# A minibinder on the helical face of a RelE family toxin

The surface covered by this binder consisted mainly of two helices and a neighboring strand, with aliphatic side chains lying among charged ones. It belonged to a RelE family toxin from a Bacillota toxin-antitoxin system.

Target sequence: MKYQVIRTDTADALIREIVLYIAENFGNSVALKKLEELEKAILSLGDNPYIGTTPKYNILKRQGYLVLILEKDIVFYKINEEKKIVTIYAVVDYRQDYLSIIQGL

Starting minibinder, 69 residues: MSLSERIAEILSNYLGDDKEQVREVVEEFLASGDDSIASIERLLNRLKPISPTGPVGTVQSVLDLLRRQ

Predicted structure:
């Protein structure tokens, strides 16, 4: 069963921030590779959105967030099972104070 | 891999309701072999009316990288 994967404007902005940070510090080639990795991971949720887990913060879990944990990033998403839609709300570096970022969505 | 091939590969995994329209646009872009900013801007403009989520964000991210130089 395939799910449509969509992204909020905020999620797109956060992805761009990660990619531009890497470009600034490690060059465009490394940044493009990072973009490819993030995009592939996000799109894989369309094949099976249940490969993620629950967030460590109970308030985010109770709001219905799931997380896909990557090497250096966390992808926050929700599943609409009736419509078969996965919505990406944010992508953050795991070391950030992301609770405040996610709660401000 | 060329930049156009890398972009096309990312977009080939798109699974939205409009996936066939997106694939057609991407195949034309890939066939052009044109990696210029202008070519990628044309790709973005063709995708906006078809799929405002996902594919547009991807192409915009690539443009942002190219334009910072």
């Amino acid at each position: 069963m395939k799910y449509q994967v969509i992204r909020t404007d905020t999620a797109d902005a956060l992805i761009r921030e990660i990619v531009l940070y890497i470009a600034e510090n490690f060059g465009n080639s490394v940044a493009l590779k990072k973009l490819e990795e993030l995009e592939k991971a996000i799109l894989s949720l369309g094949d099976n959105p249940y490969i993620g887990t629950t967030p460590k913060y109970n308030i985010l879990k109770r709001q219905g967030y799931l997380v896909l944990i990557l090497e250096k990033d966390i992808v926050f998403y929700k599943i609409n099972e009736e419509k078969k839609i996965v919505t990406i709300y944010a992508v953050v570096d795991y070391r950030q104070d992301y609770l405040s970022i996610i709660q401000g969505l | 891999m060329s930049l156009s091939e890398r972009i096309a590969e990312i977009l080939s995994n798109y699974l939205g309701d409009d996936k066939e329209q997106v694939r057609e646009v991407v195949e034309e872009f890939l066939a052009s072999g044109d990696d210029s900013i202008a070519s990628i801007e044309r790709l973005l403009n063709r995708l906006k009316p078809i799929s405002p989520t996902g594919p547009v964000g991807t192409v915009q991210s690539v443009l942002d990288l190219l334009r910072r130089q």

All structures and all effects on binding were computed rather than measured.

At the start, the binder's first helix lay against target Leu32, Glu36 and Glu39, while its fourth helix covered a patch that included Arg16, Val19, Asn28 and Leu35. Each variant was made from the running best and compared with it.

## 1. D64Y and Q69L

With D64Y and Q69L, binding was predicted to be far poorer. Binder Asp64, in the fourth helix, had formed a salt bridge with target Arg16, and the terminal Gln69 had rested on target Asn28. The variant could not be placed reliably on the target, so its contacts offered no explanation. The starting design was retained.

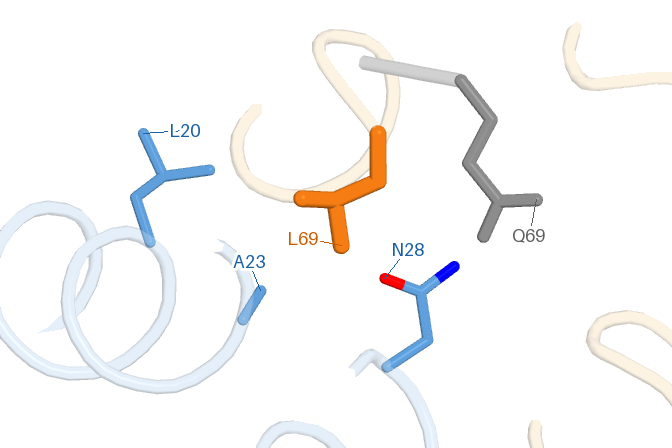
Q69L near target Leu20, Ala23 and Asn28, with the old side chain gray, the new one orange and target residues blue. Only one of the repeated predictions is pictured each time, with dashes for its possible hydrogen bonds; a bond that most other predictions lack is treated as absent in the text.

## 2. S61I

The predicted effect of S61I on binding was favorable. In the fourth helix, serine had touched only target Leu35, whereas isoleucine also reached Ile15, Arg16 and Val19. The larger nonpolar side chain probably filled the space between the two target helices more fully. This variant became the running best.

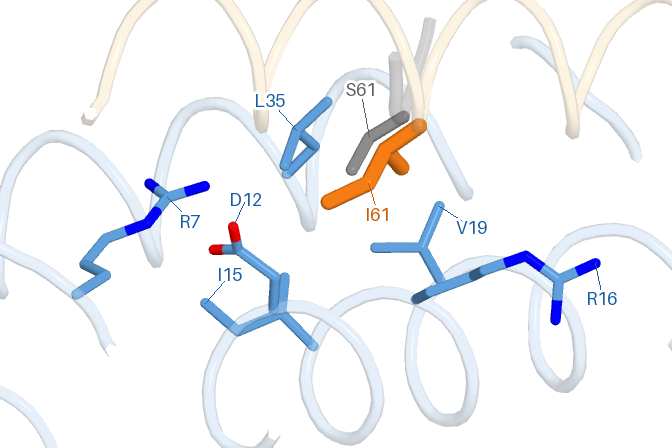
S61I among target Ile15, Arg16, Val19 and Leu35.

## 3. D64W

The modelled interface with D64W was far worse than that of the running best. Tryptophan lay on target Leu20 but gave up the salt bridge to Arg16, and binder Ile61 and Leu65 lost touch with target Ile15 and Leu20, respectively. The ring apparently cost both charge pairing and neighboring packing, and Asp64 was kept.

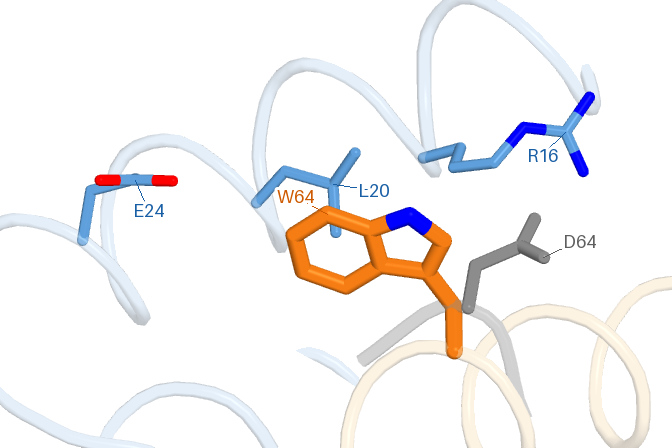
D64W beside target Arg16, Leu20 and Glu24.

## 4. T53Y, G57Y and T58K

With T53Y, G57Y and T58K, much weaker binding was expected. Loop residue 53 left target Ile6. In the fourth helix, Tyr57 reached target Arg7, Asp12 and Glu39, and Lys58 exchanged threonine's hydrogen bond to Glu39 for a salt bridge. Binder Tyr14, however, lost its hydrogen bonds to Arg7 and Glu39, suggesting that the larger residues disrupted an existing polar network. None was kept.

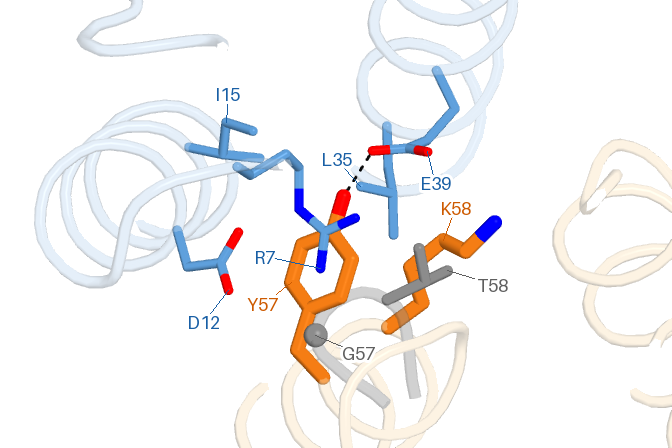
G57Y and T58K near target Arg7, Asp12 and Glu39.

## 5. I10M and T53S

The computed effect of I10M with T53S was strongly favorable. In the first helix, methionine preserved isoleucine's contacts with target Glu36 and Glu39 and extended to Leu35, plausibly through its longer, flexible chain. Binder Ser53 traded contact with target Ile6 for a hydrogen bond to the Arg7 backbone. The two contributions were not separated, and both replacements were carried forward.

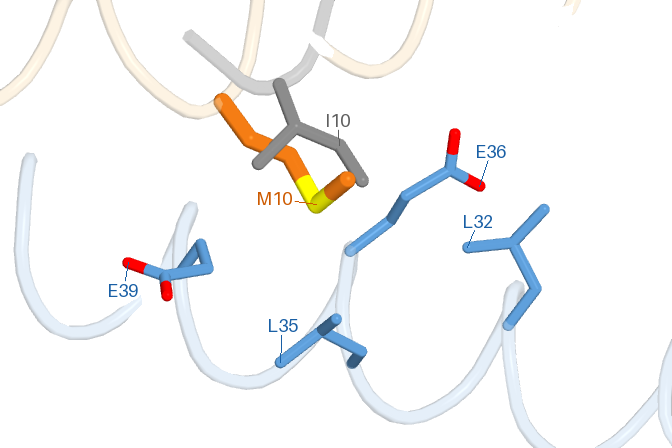
I10M against target Leu32, Leu35, Glu36 and Glu39.

## 6. S53G

The modelled interface with S53G was about as good as that of the running best. Glycine lost the hydrogen bond to the target Arg7 backbone and only grazed Asp12, which suggested that this bond contributed little. Ser53 stayed.

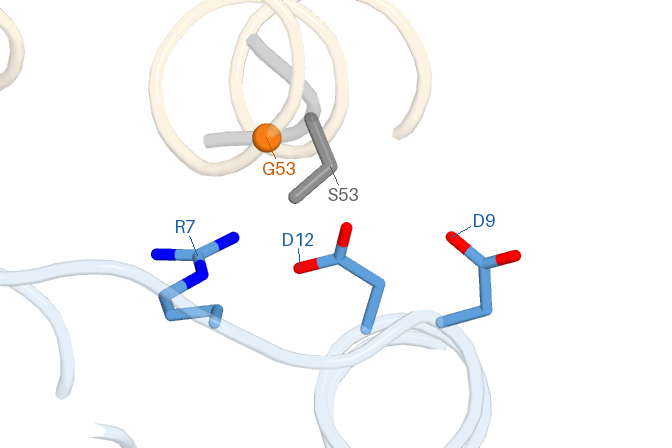
S53G near target Arg7, Asp9 and Asp12.

## 7. L66E

With L66E, binding was predicted to be comparable. Leucine and glutamate alike only brushed target Asn28 from the fourth helix, so the position was probably peripheral enough to accept a charge. The running best was unchanged.

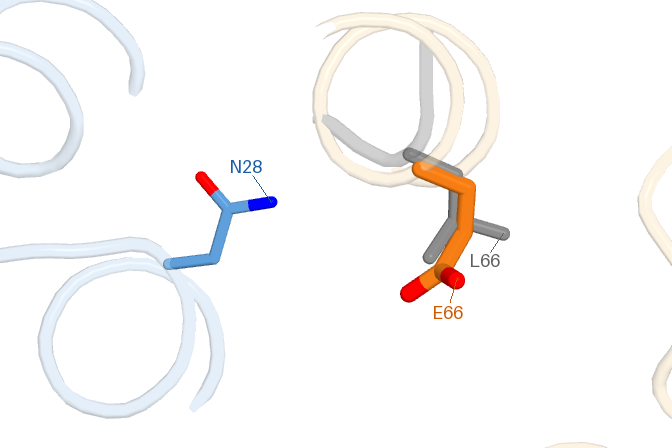
L66E beside target Asn28.

## 8. D18N

The predicted effect of D18N was neutral. Neither side chain at this loop position made lasting contact with the target. Elsewhere, binder Ser53 gained a hydrogen bond to target Asp12, and binder Arg68 lost its salt bridge to target Glu24. The variant was not adopted.

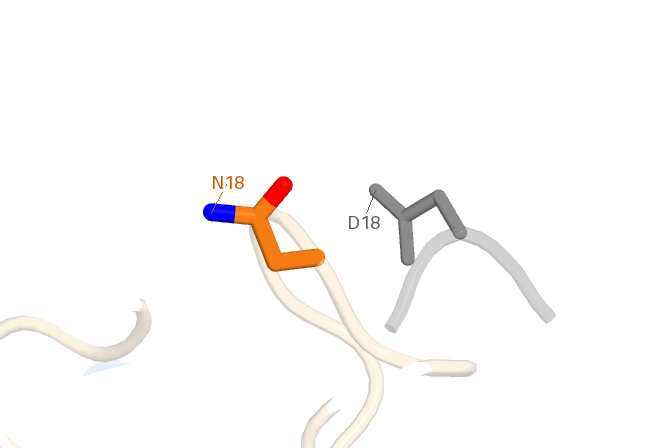
D18N with the old binder laid onto the new pose and no target residue near enough to draw.

## 9. M10L and L11V

The modelled interface with M10L and L11V was worse than that of the running best. Binder Leu10 still met target Glu36 and Glu39 but, like the original isoleucine, fell short of Leu35. Shorter reach was a plausible cause, although position 11, which engaged the target in neither form, might have affected the binder's own packing. Both replacements were dropped.

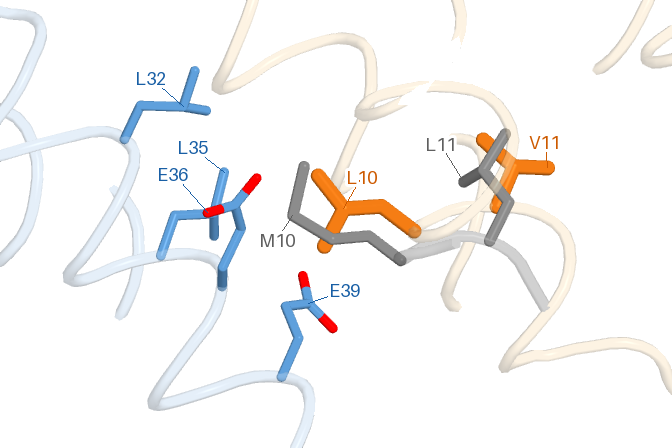
M10L and L11V with target Leu35, Glu36 and Glu39.

## 10. R6K

With R6K, poorer binding was expected. Lysine preserved the salt bridge from the first helix to target Glu36 but lost arginine's contact with Leu32. Charge alone seemed insufficient, perhaps because arginine's broad guanidinium group also supplied packing surface. Arg6 was retained.

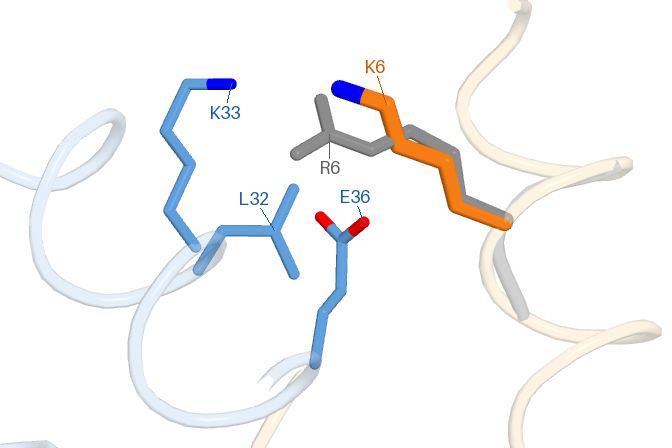
R6K near target Leu32, Lys33 and Glu36.

## 11. V25A

The computed effect of V25A on binding was neutral. This position in the second helix had no persistent target contact before or after, consistent with its tolerance of a smaller side chain. The running best stood.

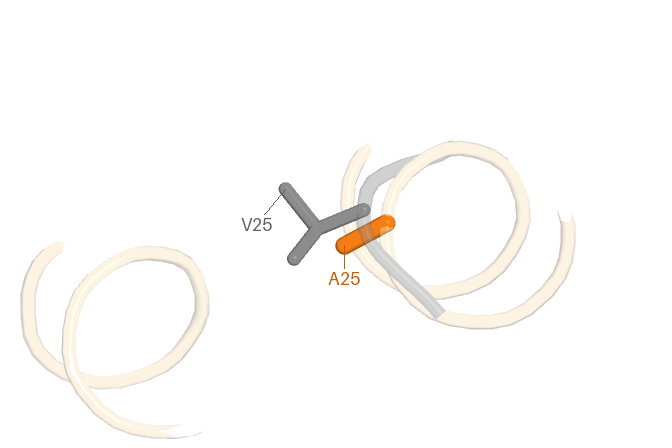
V25A, with no target residue close enough to be shown.

## 12. R6F

The modelled interface with R6F was far worse than that of the running best. Phenylalanine lay against target Leu32, Leu35 and Glu36 but could not form arginine's salt bridge. Binder Met10 lost Leu35, and binder Glu9 came close to the like-charged target Glu36. Together with R6K, this suggested that the site needed both charge and packing. Arg6 again stayed.

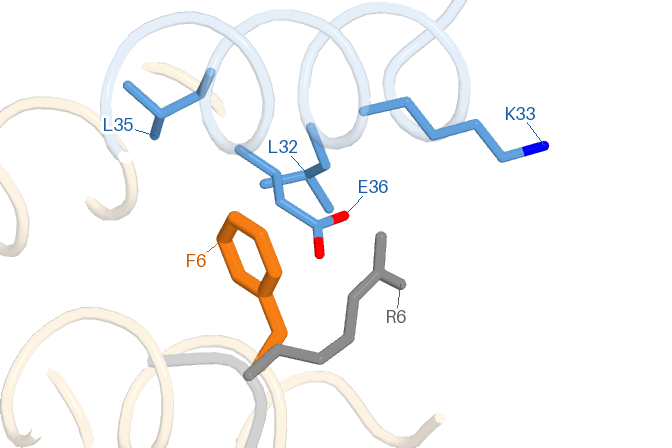
R6F against target Leu32, Leu35 and Glu36.

## 13. G57Q and L65H

With G57Q and L65H, binding was predicted to be far poorer. In the fourth helix, Gly57 had skimmed target Arg7 and Asp12, while Leu65 had nestled against Val19, Ala31 and Leu32. A polar histidine might suit that nonpolar patch badly, but no dependable model of the complex emerged, and either replacement could have been responsible. Neither was kept.

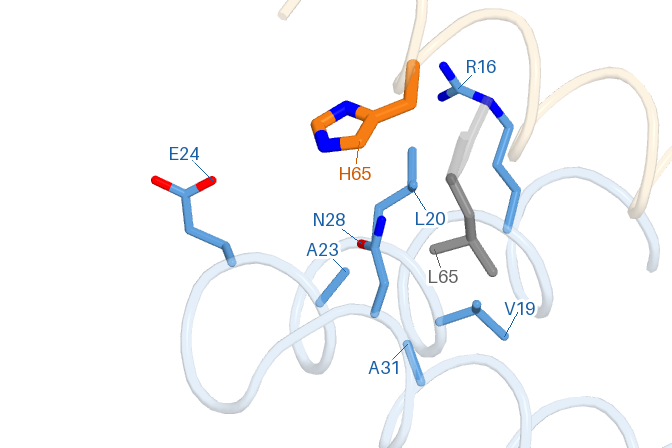
L65H laid onto the earlier design's pose, near target Val19, Leu20, Asn28 and Ala31.

## 14. S53Y

The predicted effect of S53Y was neutral. Tyrosine exchanged the hydrogen bond to the target Arg7 backbone for contact with Ile6. Since glycine, serine and tyrosine fared alike, this loop position appeared permissive. Ser53 remained.

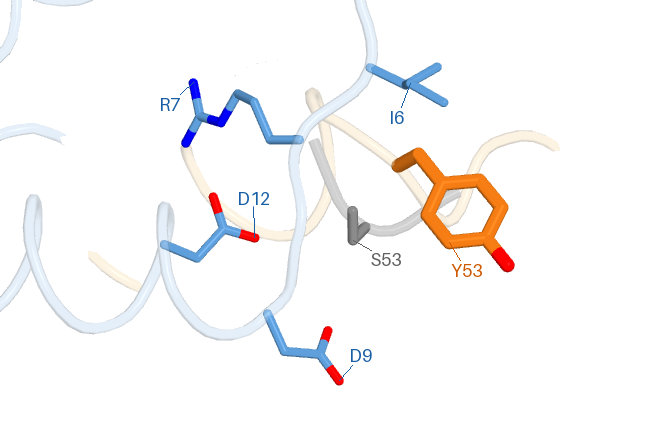
S53Y beside target Ile6, Arg7 and Asp12.

## 15. M10A, Y14Q and L66I

The modelled interface with M10A, Y14Q and L66I was much worse than that of the running best. Binder Ala10 lost target Leu35 and Glu36 and scarcely reached Glu39. Binder loop residue Tyr14 had touched target Val5 and hydrogen-bonded to Arg7 and Glu39, whereas glutamine met only Leu43. Position 66 lost its marginal contact with target Asn28. The first two losses seemed the likelier causes, though neither was isolated. The variant was set aside.

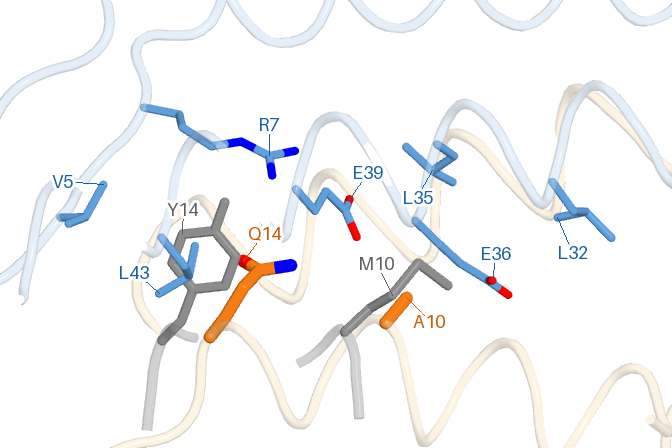
Y14Q and M10A with target Val5, Arg7, Leu35, Glu39 and Leu43.

## 16. R6V and I61A

With R6V and I61A, far weaker binding was expected. Binder Val6 lost target Leu32 and the salt bridge to Glu36. Binder Ala61 kept target Leu35 but no longer reached Ile15, Arg16 or Val19. Both truncations probably contributed, given the single replacements at these positions, and neither was retained.

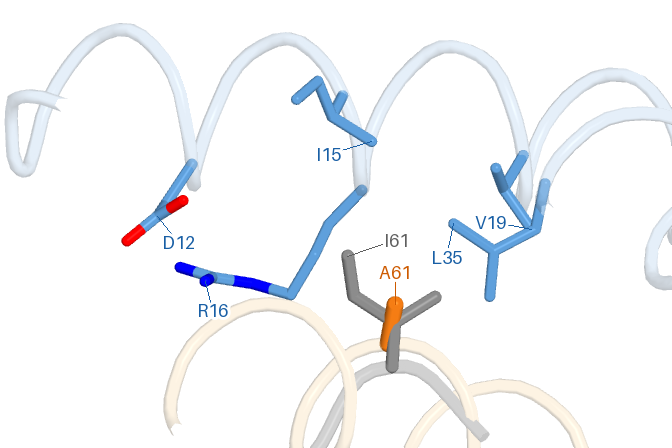
I61A among target Ile15, Arg16, Val19 and Leu35.

## 17. L15R, D18N and S51N

The computed effect of L15R, D18N and S51N together was favorable. None of these loop positions had steadily engaged the target, and the two asparagines still did not. Binder Arg15 formed a salt bridge with target Asp47, hydrogen-bonded to the backbones of Tyr3 and Gly46, and lay against Lys2 despite their like charges. These contacts offered a likely explanation, although L15R was not tested alone. All three replacements entered the running best.

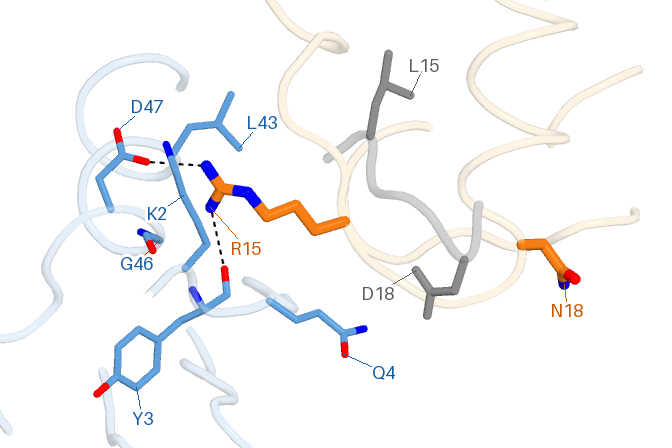
L15R and D18N, with the old binder laid onto the new pose, and target Lys2, Tyr3, Gly46 and Asp47.

## 18. D64Y and L66Y

The modelled interface with D64Y and L66Y was worse than that of the running best. Binder Tyr64 rested on target Arg16 and Leu20 without the salt bridge, and position 66, previously free, only grazed Asn28 and Leu32. Binder Arg15, Leu65 and Gln69 also lost contacts. As with D64W, aromatic packing seemed a poor substitute for charge pairing, though L66Y may have contributed. Neither was kept.

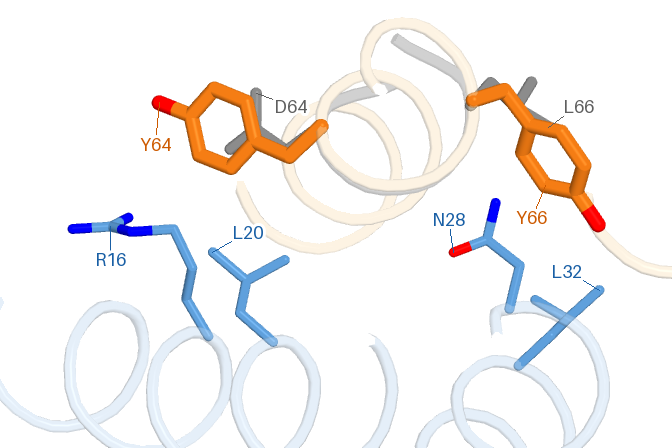
D64Y and L66Y near target Arg16, Leu20, Asn28 and Leu32.

## What the target wants from a binder

The best design overall was variant 17, which carried I10M, L15R, D18N, S51N, T53S and S61I. It was predicted to bind far better than the start, through a confidently modelled interface.

Final sequence: MSLSERIAEMLSNYRGDNKEQVREVVEEFLASGDDSIASIERLLNRLKPINPSGPVGTVQIVLDLLRRQ

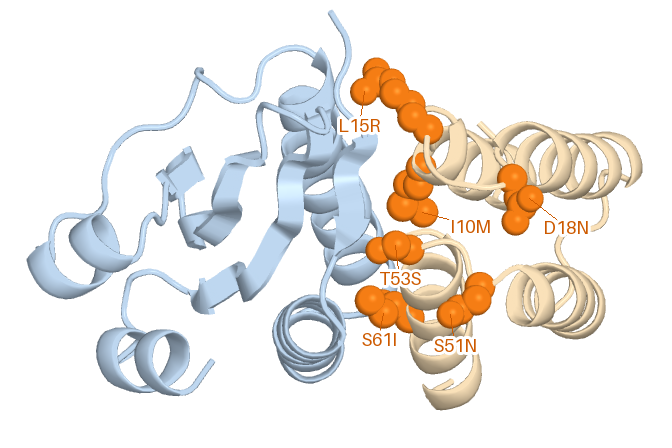
The final complex, with the target pale blue, the binder pale orange and side chains that differ from the start as orange spheres.

The predictions favored nonpolar side chains long enough to reach the target's aliphatic center: binder Met10 on Leu35, Ile61 across Ile15, Val19 and Leu35, and probably Leu65 on Val19, Ala31 and Leu32. Around this center they favored complementary charges, with binder Arg6 paired to target Glu36, Asp64 to target Arg16 and, less certainly, Arg15 to target Asp47. Combined replacements also pointed toward preserving the hydrogen bonds from binder Tyr14 to target Arg7 and Glu39.

Binder positions 18, 25, 53 and 66 tolerated the single replacements tried. The predictions argued against exchanging salt bridges for aromatic rings, shortening the central side chains and, more tentatively, adding bulk at positions 57 and 58.